Q: A tryptophan sits on a helix of the target, a minor tail protein from Stormageddonvirus, facing a 68-residue minibinder.

The target sequence is: MTARIPFRSTIRISRRVLEFLQGTHAYQSPNDRQIVSDVDRWLMEAIQNAEGDMRKDGSIRAELTTQERNALWNYVHTMRIGAQENLPDPDARGDYLAAKALMQQLEEI

The starting binder is: LSIFEKLMIKLEKYLDENSLDGIKEFLAELKAAIEEVVAKDPSISEDEGEKIFFRIKFDVLYMYEQRQ

Co-folded model of the target and the binder:
């Protein structure tokens, strides 16, 4: 039985990951077409739109295309590597676990 | 032919057949091939191998989507 690959997938993005993304240049400057790629801009716009329905725990559910999921994976891979380098600091551990969890969600087909 | 050249031939075939099961087989074989390259080449980190694999995976899934 063959499952169709979804055109858009609902991705749950935790508060910790949102805080990391909000610190990136792409999030702070989504309309700067000279510096920010189209896919990064689309991703950050989708995230900002989903923030209108933010859950009580500070998480969001964003509907992301495959290209936007790829861009998100690259951002959270960077987050994981930076956090891993600062273990066992408790804040770094929190970031590491949040990034790893989102990467696992994005890696599922 | 190299392992990667053989894999690209498989990918083209599975995309033409619109075979998700074939694409999953391709991705599993690609992951193993990249892991072997990383193991043999100290200039390539495991993290970089992971980035290369997932970049290709997302591109392949996008190509599959475009054929639907």
């Amino acid at each position: 039985m063959t499952a169709r690959i979804p055109f858009r997938s609902t991705i749950r993005i935790s508060r910790r990951v949102l805080e990391f993304l909000q610190g990136t240049h792409a999030y702070q400057s989504p309309n700067d077409r000279q510096i920010v790629s189209d896919v990064d801009r689309w991703l950050m716009e989708a995230i900002q739109n989903a923030e209108g329905d933010m859950r009580k725990d500070g998480s969001i559910r964003a509907e992301l295309t495959t290209q936007e999921r790829n861009a998100l994976w690259n951002y959270v891979h960077t987050m994981r590597i930076g956090a891993q380098e600062n273990l066992p600091d408790p804040d770094a551990r929190g970031d590491y676990l949040a990034a790893k969890a989102l990467m696992q969600q994005l890696e599922e087909i | 032919l190299s392992i990667f050249e053989k894999l690209m031939i498989k990918l083209e075939k599975y995309l033409d057949e619109n075979s998700l099961d074939g694409i999953k087989e391709f991705l599993a074989e690609l992951k193993a091939a990249i892991e072997e390259v990383v193991a043999k080449d100290p200039s390539i980190s495991e993290d970089e191998g992971e980035k290369i694999f997932f970049r290709i995976k997302f591109d392949v899934l996008y190509m599959y989507e475009q054929r639907q």

How do they meet?

A: Mostly through the binder's third helix, which lies across target Trp73 and its neighbors. All structures and binding effects here are model predictions, and experiments might disagree. Each trial alters the binder and is compared with the parent sequence, the best design up to that point.

Q: The first trial is Lys51→Gln, in helix 3, where the lysine rests against target Trp73 and His77. What happens?

A: The variant ranks lower and is dropped. It cannot be placed reliably on the target, so contacts offer no explanation.

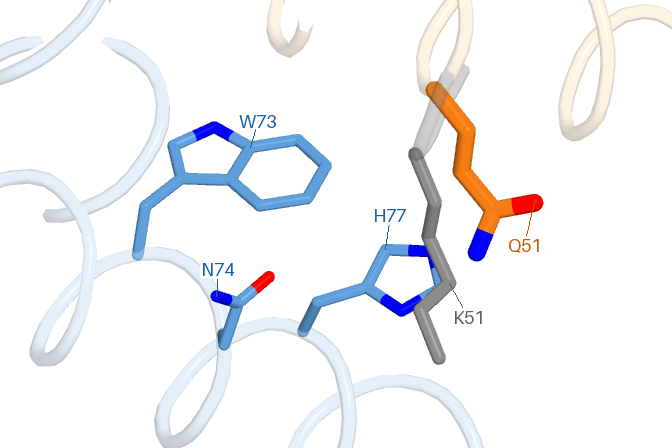
Lys51→Gln near target Trp73, Asn74 and His77, with the old side chain gray, the new one orange and target residues blue. Here and below, any dashes link polar atoms that lie close in one sampled model; the discussion ignores those that don't recur across predictions.

Q: What about Ser19→Asp, at a loop position with no consistent target contact?

A: Predicted binding is essentially unchanged, and serine stays. Aspartate makes no lasting contact either, so the added charge probably goes unfelt.

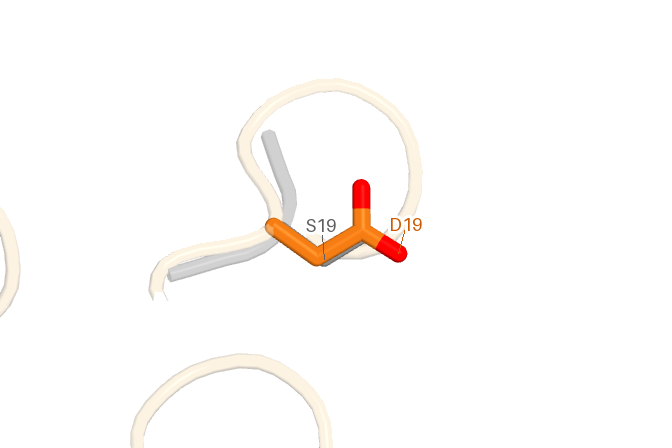
Ser19→Asp, with no target residue close enough to draw.

Q: Phe58 in helix 3 lies against target Thr66, Arg69, Asn70 and Trp73. How does Phe58→Val fare?

A: It is predicted to bind more weakly, and its position on the target is uncertain. Valine is hydrophobic too, but probably too short to cover the same surface.

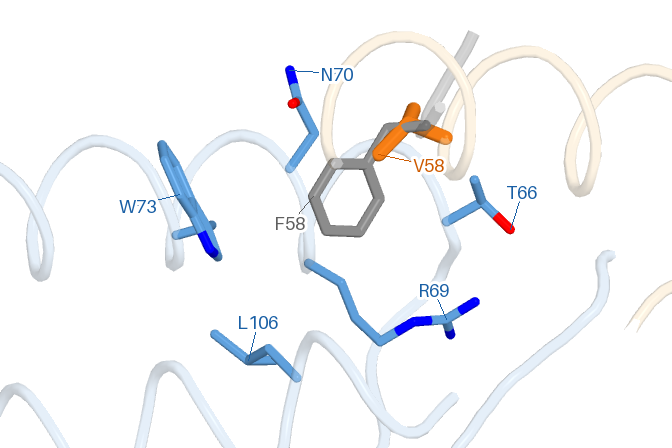
Phe58→Val beside target Thr66, Arg69, Asn70, Trp73 and Leu106.

Q: Leu27 in helix 2 only grazes target Ile109. What does Leu27→Val do?

A: It ranks about level with the parent sequence, so leucine remains. Valine gives up that faint contact, which apparently contributes little.

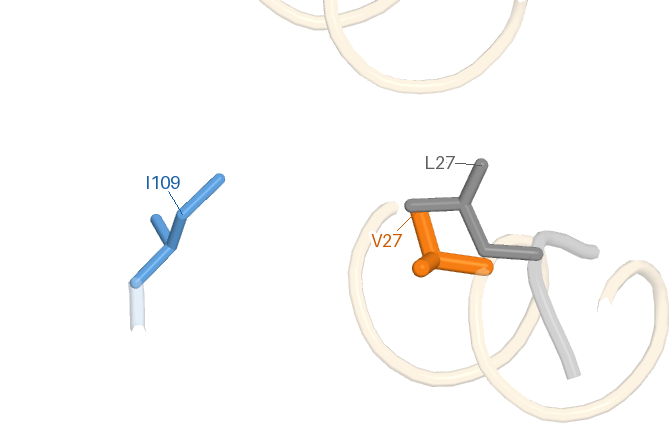
Leu27→Val near target Ile109.

Q: Lys57 in helix 3 hydrogen-bonds to the backbone of target Glu107 and leans on Ile109. And Lys57→Leu?

A: This is predicted to stabilize the complex, and it becomes the parent sequence. Leucine loses the hydrogen bond and only brushes Glu107, so contacts do not explain the gain. It may instead support the binder's own helix and packing.

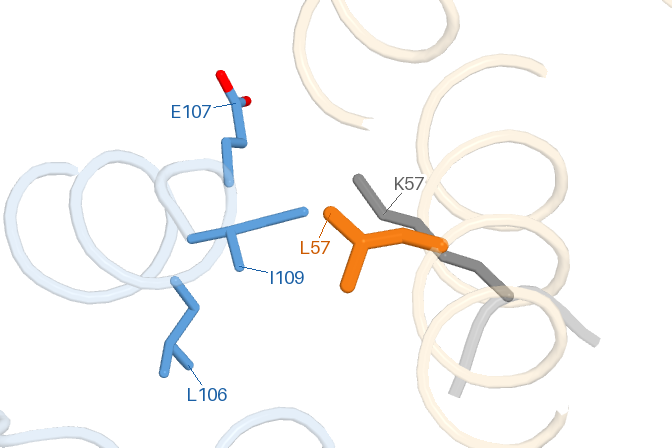
Lys57→Leu near target Leu106, Glu107 and Ile109.

Q: Next is Glu50→Leu + Phe54→Ile, both in helix 3. Glu50 touches target Trp73 and forms a salt bridge with Arg80, while Phe54 lies against Trp73 and Glu107.

A: The pair scores far below the parent sequence, with no dependable binding geometry. A charge partner and an aromatic ring vanish together, so their effects cannot be separated.

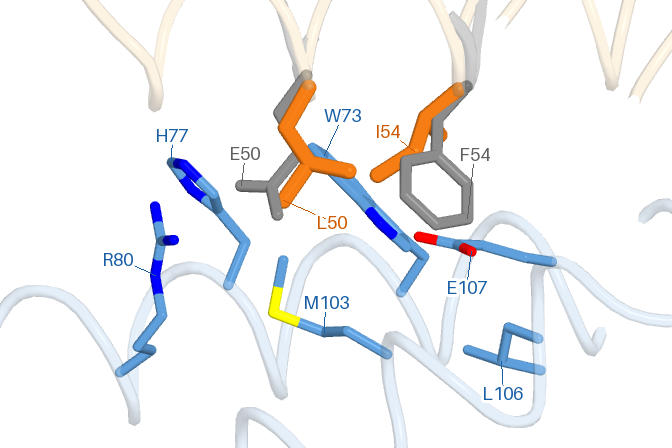
Glu50→Leu + Phe54→Ile, laid onto the earlier design's pose, near target Trp73, His77, Arg80 and Glu107.

Q: What about Phe54→Gln alone, replacing the ring that meets target Trp73 and Glu107?

A: It is expected to reduce affinity sharply, and no clear arrangement emerges. A flexible, polar amide is probably a poor substitute for a flat, hydrophobic ring against tryptophan.

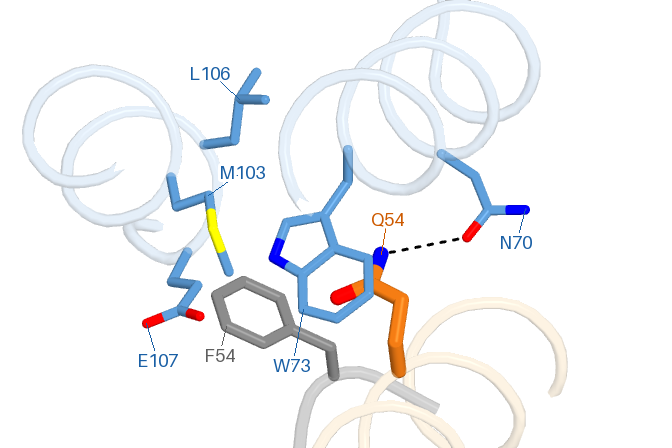
Phe54→Gln among target Asn70, Trp73, Met103, Leu106 and Glu107.

Q: Leu61 in helix 3 nestles against target Ile109. How does Leu61→Arg compare?

A: It ranks lower, so leucine stays. Arginine keeps Ile109, reaches Thr66 and hydrogen-bonds to the backbone of Leu106 and Glu108, while binder Asp47 gains contact with target His77. But the new positive charge sits near target Arg69, and repulsion may outweigh those additions.

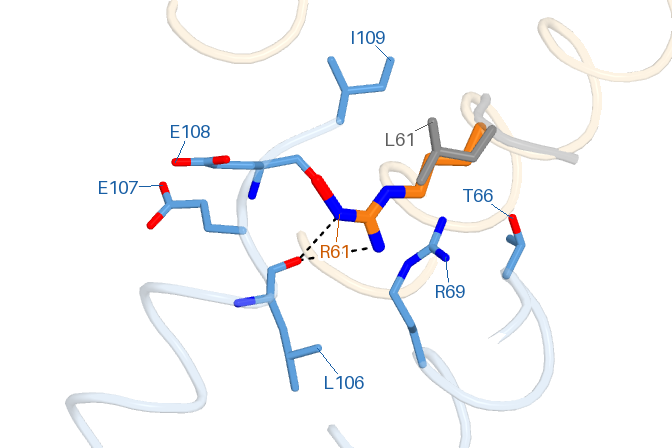
Leu61→Arg near target Thr66, Arg69, Leu106, Glu108 and Ile109.

Q: In this parent sequence, Phe58 covers target Arg69, Asn70 and Trp73. What follows from Phe58→Gly?

A: The complex is predicted to be strongly destabilized, with no trustworthy placement. Glycine removes the side chain and tends to loosen helices. Together with the valine result, this suggests the position needs bulk.

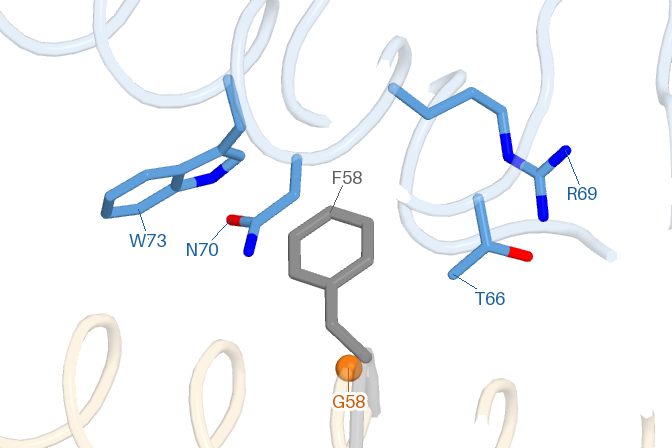
Phe58→Gly, laid onto the earlier design's pose, beside target Thr66, Arg69, Asn70 and Trp73.

Q: Now take Ile44→Leu + Lys51→Gln. Ile44 is in a loop with no regular target contact, and Lys51 now just skims target Trp73 and His77.

A: The variant is predicted to bind more tightly, and both substitutions enter the parent sequence. Gln51 settles against Trp73 and His77, while Leu44 stays off the target. Lys51→Gln alone ranked lower before Leu57 was present, so context seems to matter, and neither substitution can take sole credit.

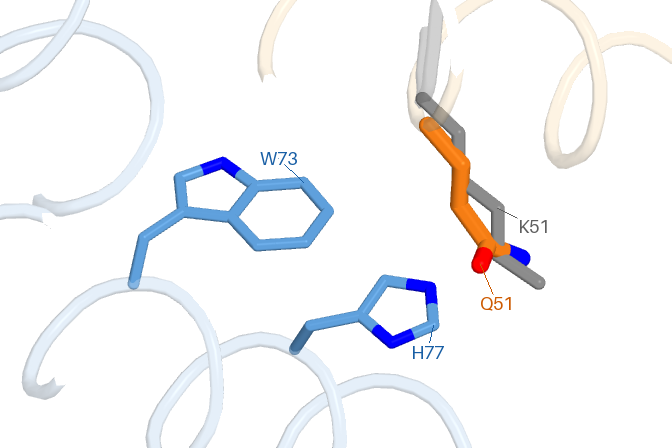
Lys51→Gln beside target Trp73 and His77.

Q: Lys31 in helix 2 touches target Glu107 and forms a salt bridge with it, and Glu50 pairs with target Arg80. What about Lys31→Arg + Glu50→Ala?

A: It ranks far lower and cannot be positioned with confidence. Arginine preserves a charge whereas alanine removes one, making the lost Arg80 pairing the likelier cause, though this trial does not isolate it.

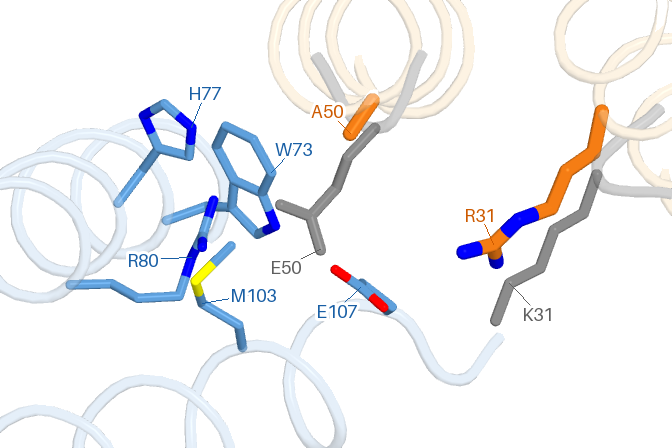
Lys31→Arg + Glu50→Ala near target Trp73, His77, Arg80 and Glu107.

Q: Glu65, late in helix 3, hydrogen-bonds to target Thr66. What does Glu65→Ser do?

A: A large drop in affinity is expected, and the binding mode is unresolved. Serine can form hydrogen bonds, but may be too short to make this one.

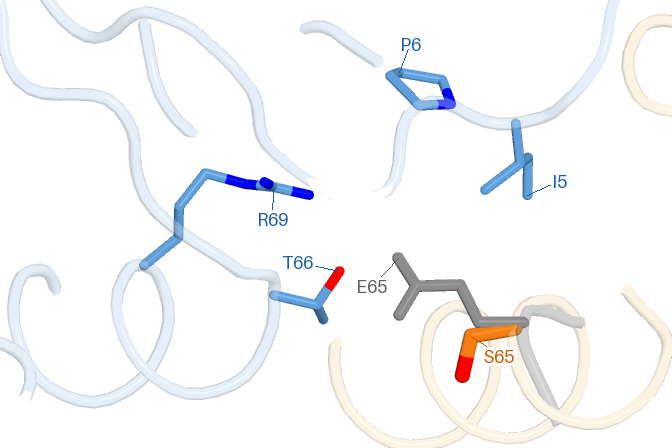
Glu65→Ser, laid onto the earlier design's pose, near target Ile5, Pro6, Thr66 and Arg69.

Q: How does Phe54→Gln fare with Leu44 and Gln51 present, where the ring still meets target Trp73 and Glu107?

A: It scores far below the parent sequence, again without a reliable placement. Those substitutions apparently cannot make up for the ring.

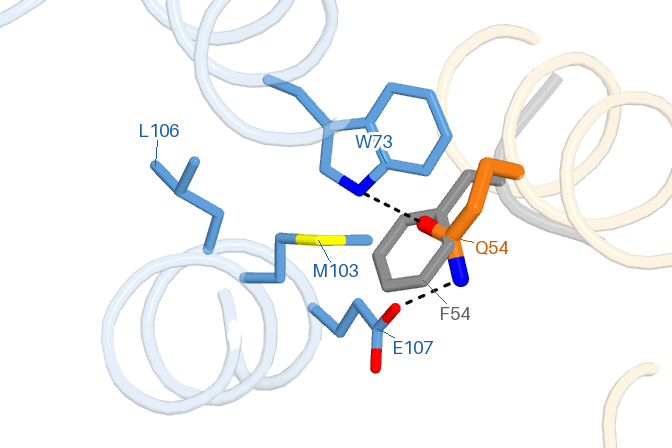
Phe54→Gln near target Trp73, Met103, Leu106 and Glu107.

Q: Arg55 in helix 3 has no persistent target contact. And Arg55→Asn?

A: This is expected to enhance affinity and is carried forward. Asn55 hydrogen-bonds to target Asn74, a plausible source of the gain, since amides can both donate and accept. Other contacts shift too. Binder Asp47 meets target Ile81, and Glu50 takes over its hydrogen bond to target His77 while nearing the like-charged Glu107. Binder Lys31 loses its contact and salt bridge with Glu107.

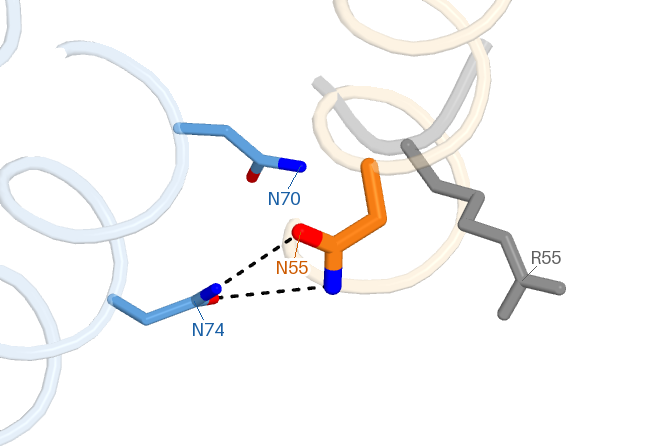
Arg55→Asn near target Asn70 and Asn74.

Q: With Asn55 next door, Phe54 still rests on target Trp73 and Glu107. What does Phe54→Gln give here?

A: It is predicted to bind much more weakly, and its placement is unclear. The neighboring hydrogen bond does not seem to replace aromatic packing.

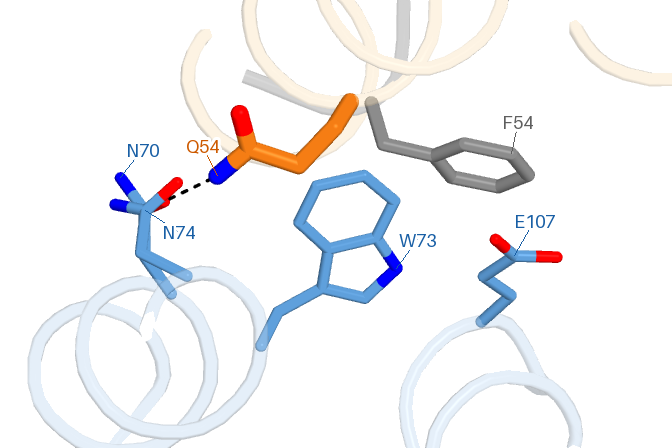
Phe54→Gln near target Asn70, Trp73, Asn74 and Glu107.

Q: Leu11 in helix 1 makes no sustained contact with the target. What about Leu11→Ala?

A: It ranks far lower, with no convincing bound arrangement. Target contacts cannot explain that, but leucine may fill the binder's core, where alanine would leave a cavity.

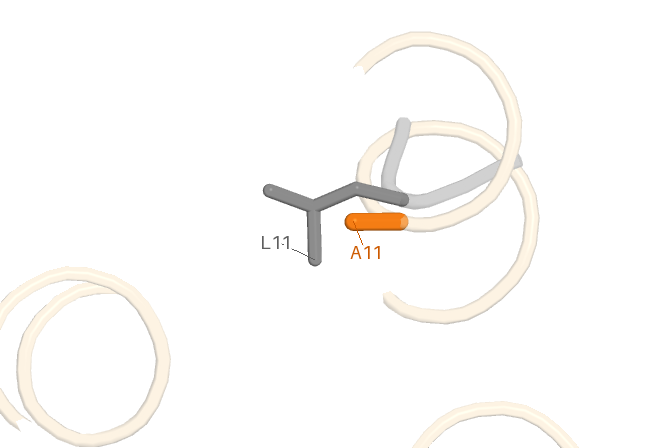
Leu11→Ala, laid onto the earlier design's pose, with no target residue close enough to draw.

Q: Leu27 still lightly touches target Ile109. How does Leu27→Phe turn out?

A: It is predicted to destabilize the complex greatly. Phe27 makes no lasting target contact, and binder Lys24 loses its hold on Ile109. Since the smaller valine was tolerated earlier, the ring may be crowding the binder's helices.

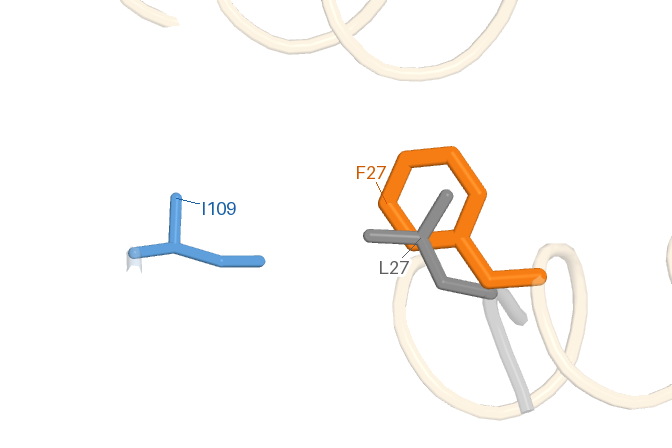
Leu27→Phe near target Ile109.

Q: Consider Ile3→Val + Phe54→Gln. Ile3 in helix 1 has no stable target contact, and Phe54 sits against target Trp73 and Glu107.

A: This scores far below the parent sequence, with an uncertain geometry. Phe54→Gln alone does much the same, so it probably accounts for the loss, leaving the effect of Ile3→Val unknown.

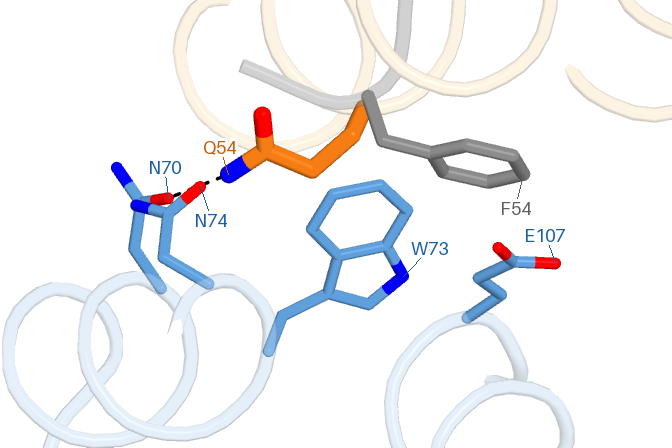
Phe54→Gln beside target Asn70, Trp73, Asn74 and Glu107.

Q: Leu57 now has only a glancing contact with target Ile109. What does Leu57→Ile do?

A: It is expected to reduce affinity substantially. Ile57 keeps the faint contact, but binder Lys24 no longer rests on Ile109. Isoleucine branches nearer the backbone than leucine or lysine, which may disturb the helix and its packing.

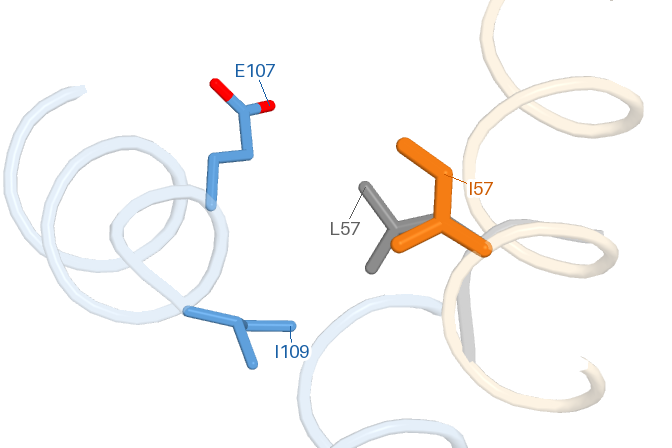
Leu57→Ile near target Glu107 and Ile109.

Q: Which design ranks highest overall?

A: The one carrying Ile44→Leu + Lys51→Gln + Arg55→Asn + Lys57→Leu. It scores far above the starting binder, and its interface is predicted with confidence.

Its sequence is: LSIFEKLMIKLEKYLDENSLDGIKEFLAELKAAIEEVVAKDPSLSEDEGEQIFFNILFDVLYMYEQRQ

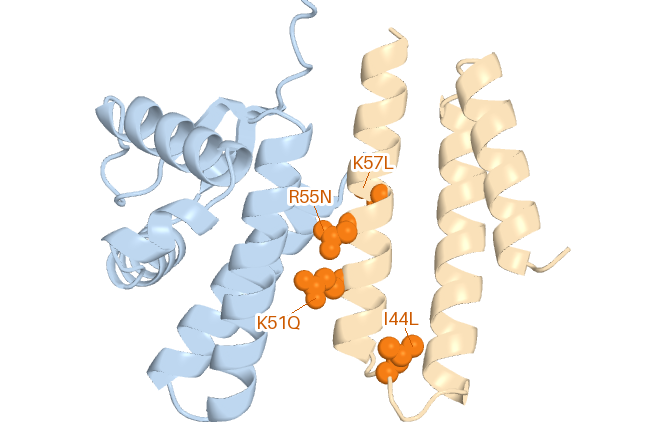
The final complex, with the target pale blue, the binder pale orange and side chains that differ from the start as orange spheres.

Q: So what does this target want from a binder?

A: The predictions favor large aromatic side chains at binder positions 54 and 58, against target Trp73 and its surroundings. Polar partners flank them. Binder Asp47 and Glu50 pair with target Arg80, the amides of Gln51 and Asn55 hydrogen-bond to target Asn74, and Glu65 reaches target Thr66. Binder Leu61 supplies a hydrophobic contact with target Ile109.

They also favor leucine at binder positions 11 and 57, probably to support the fold. They disfavor shrinking either aromatic residue, making position 54 polar, shortening Glu65 and, less certainly, removing the charge at 50. Also best avoided are a positive charge at 61 near target Arg69, a bulky ring at 27 and isoleucine at 57.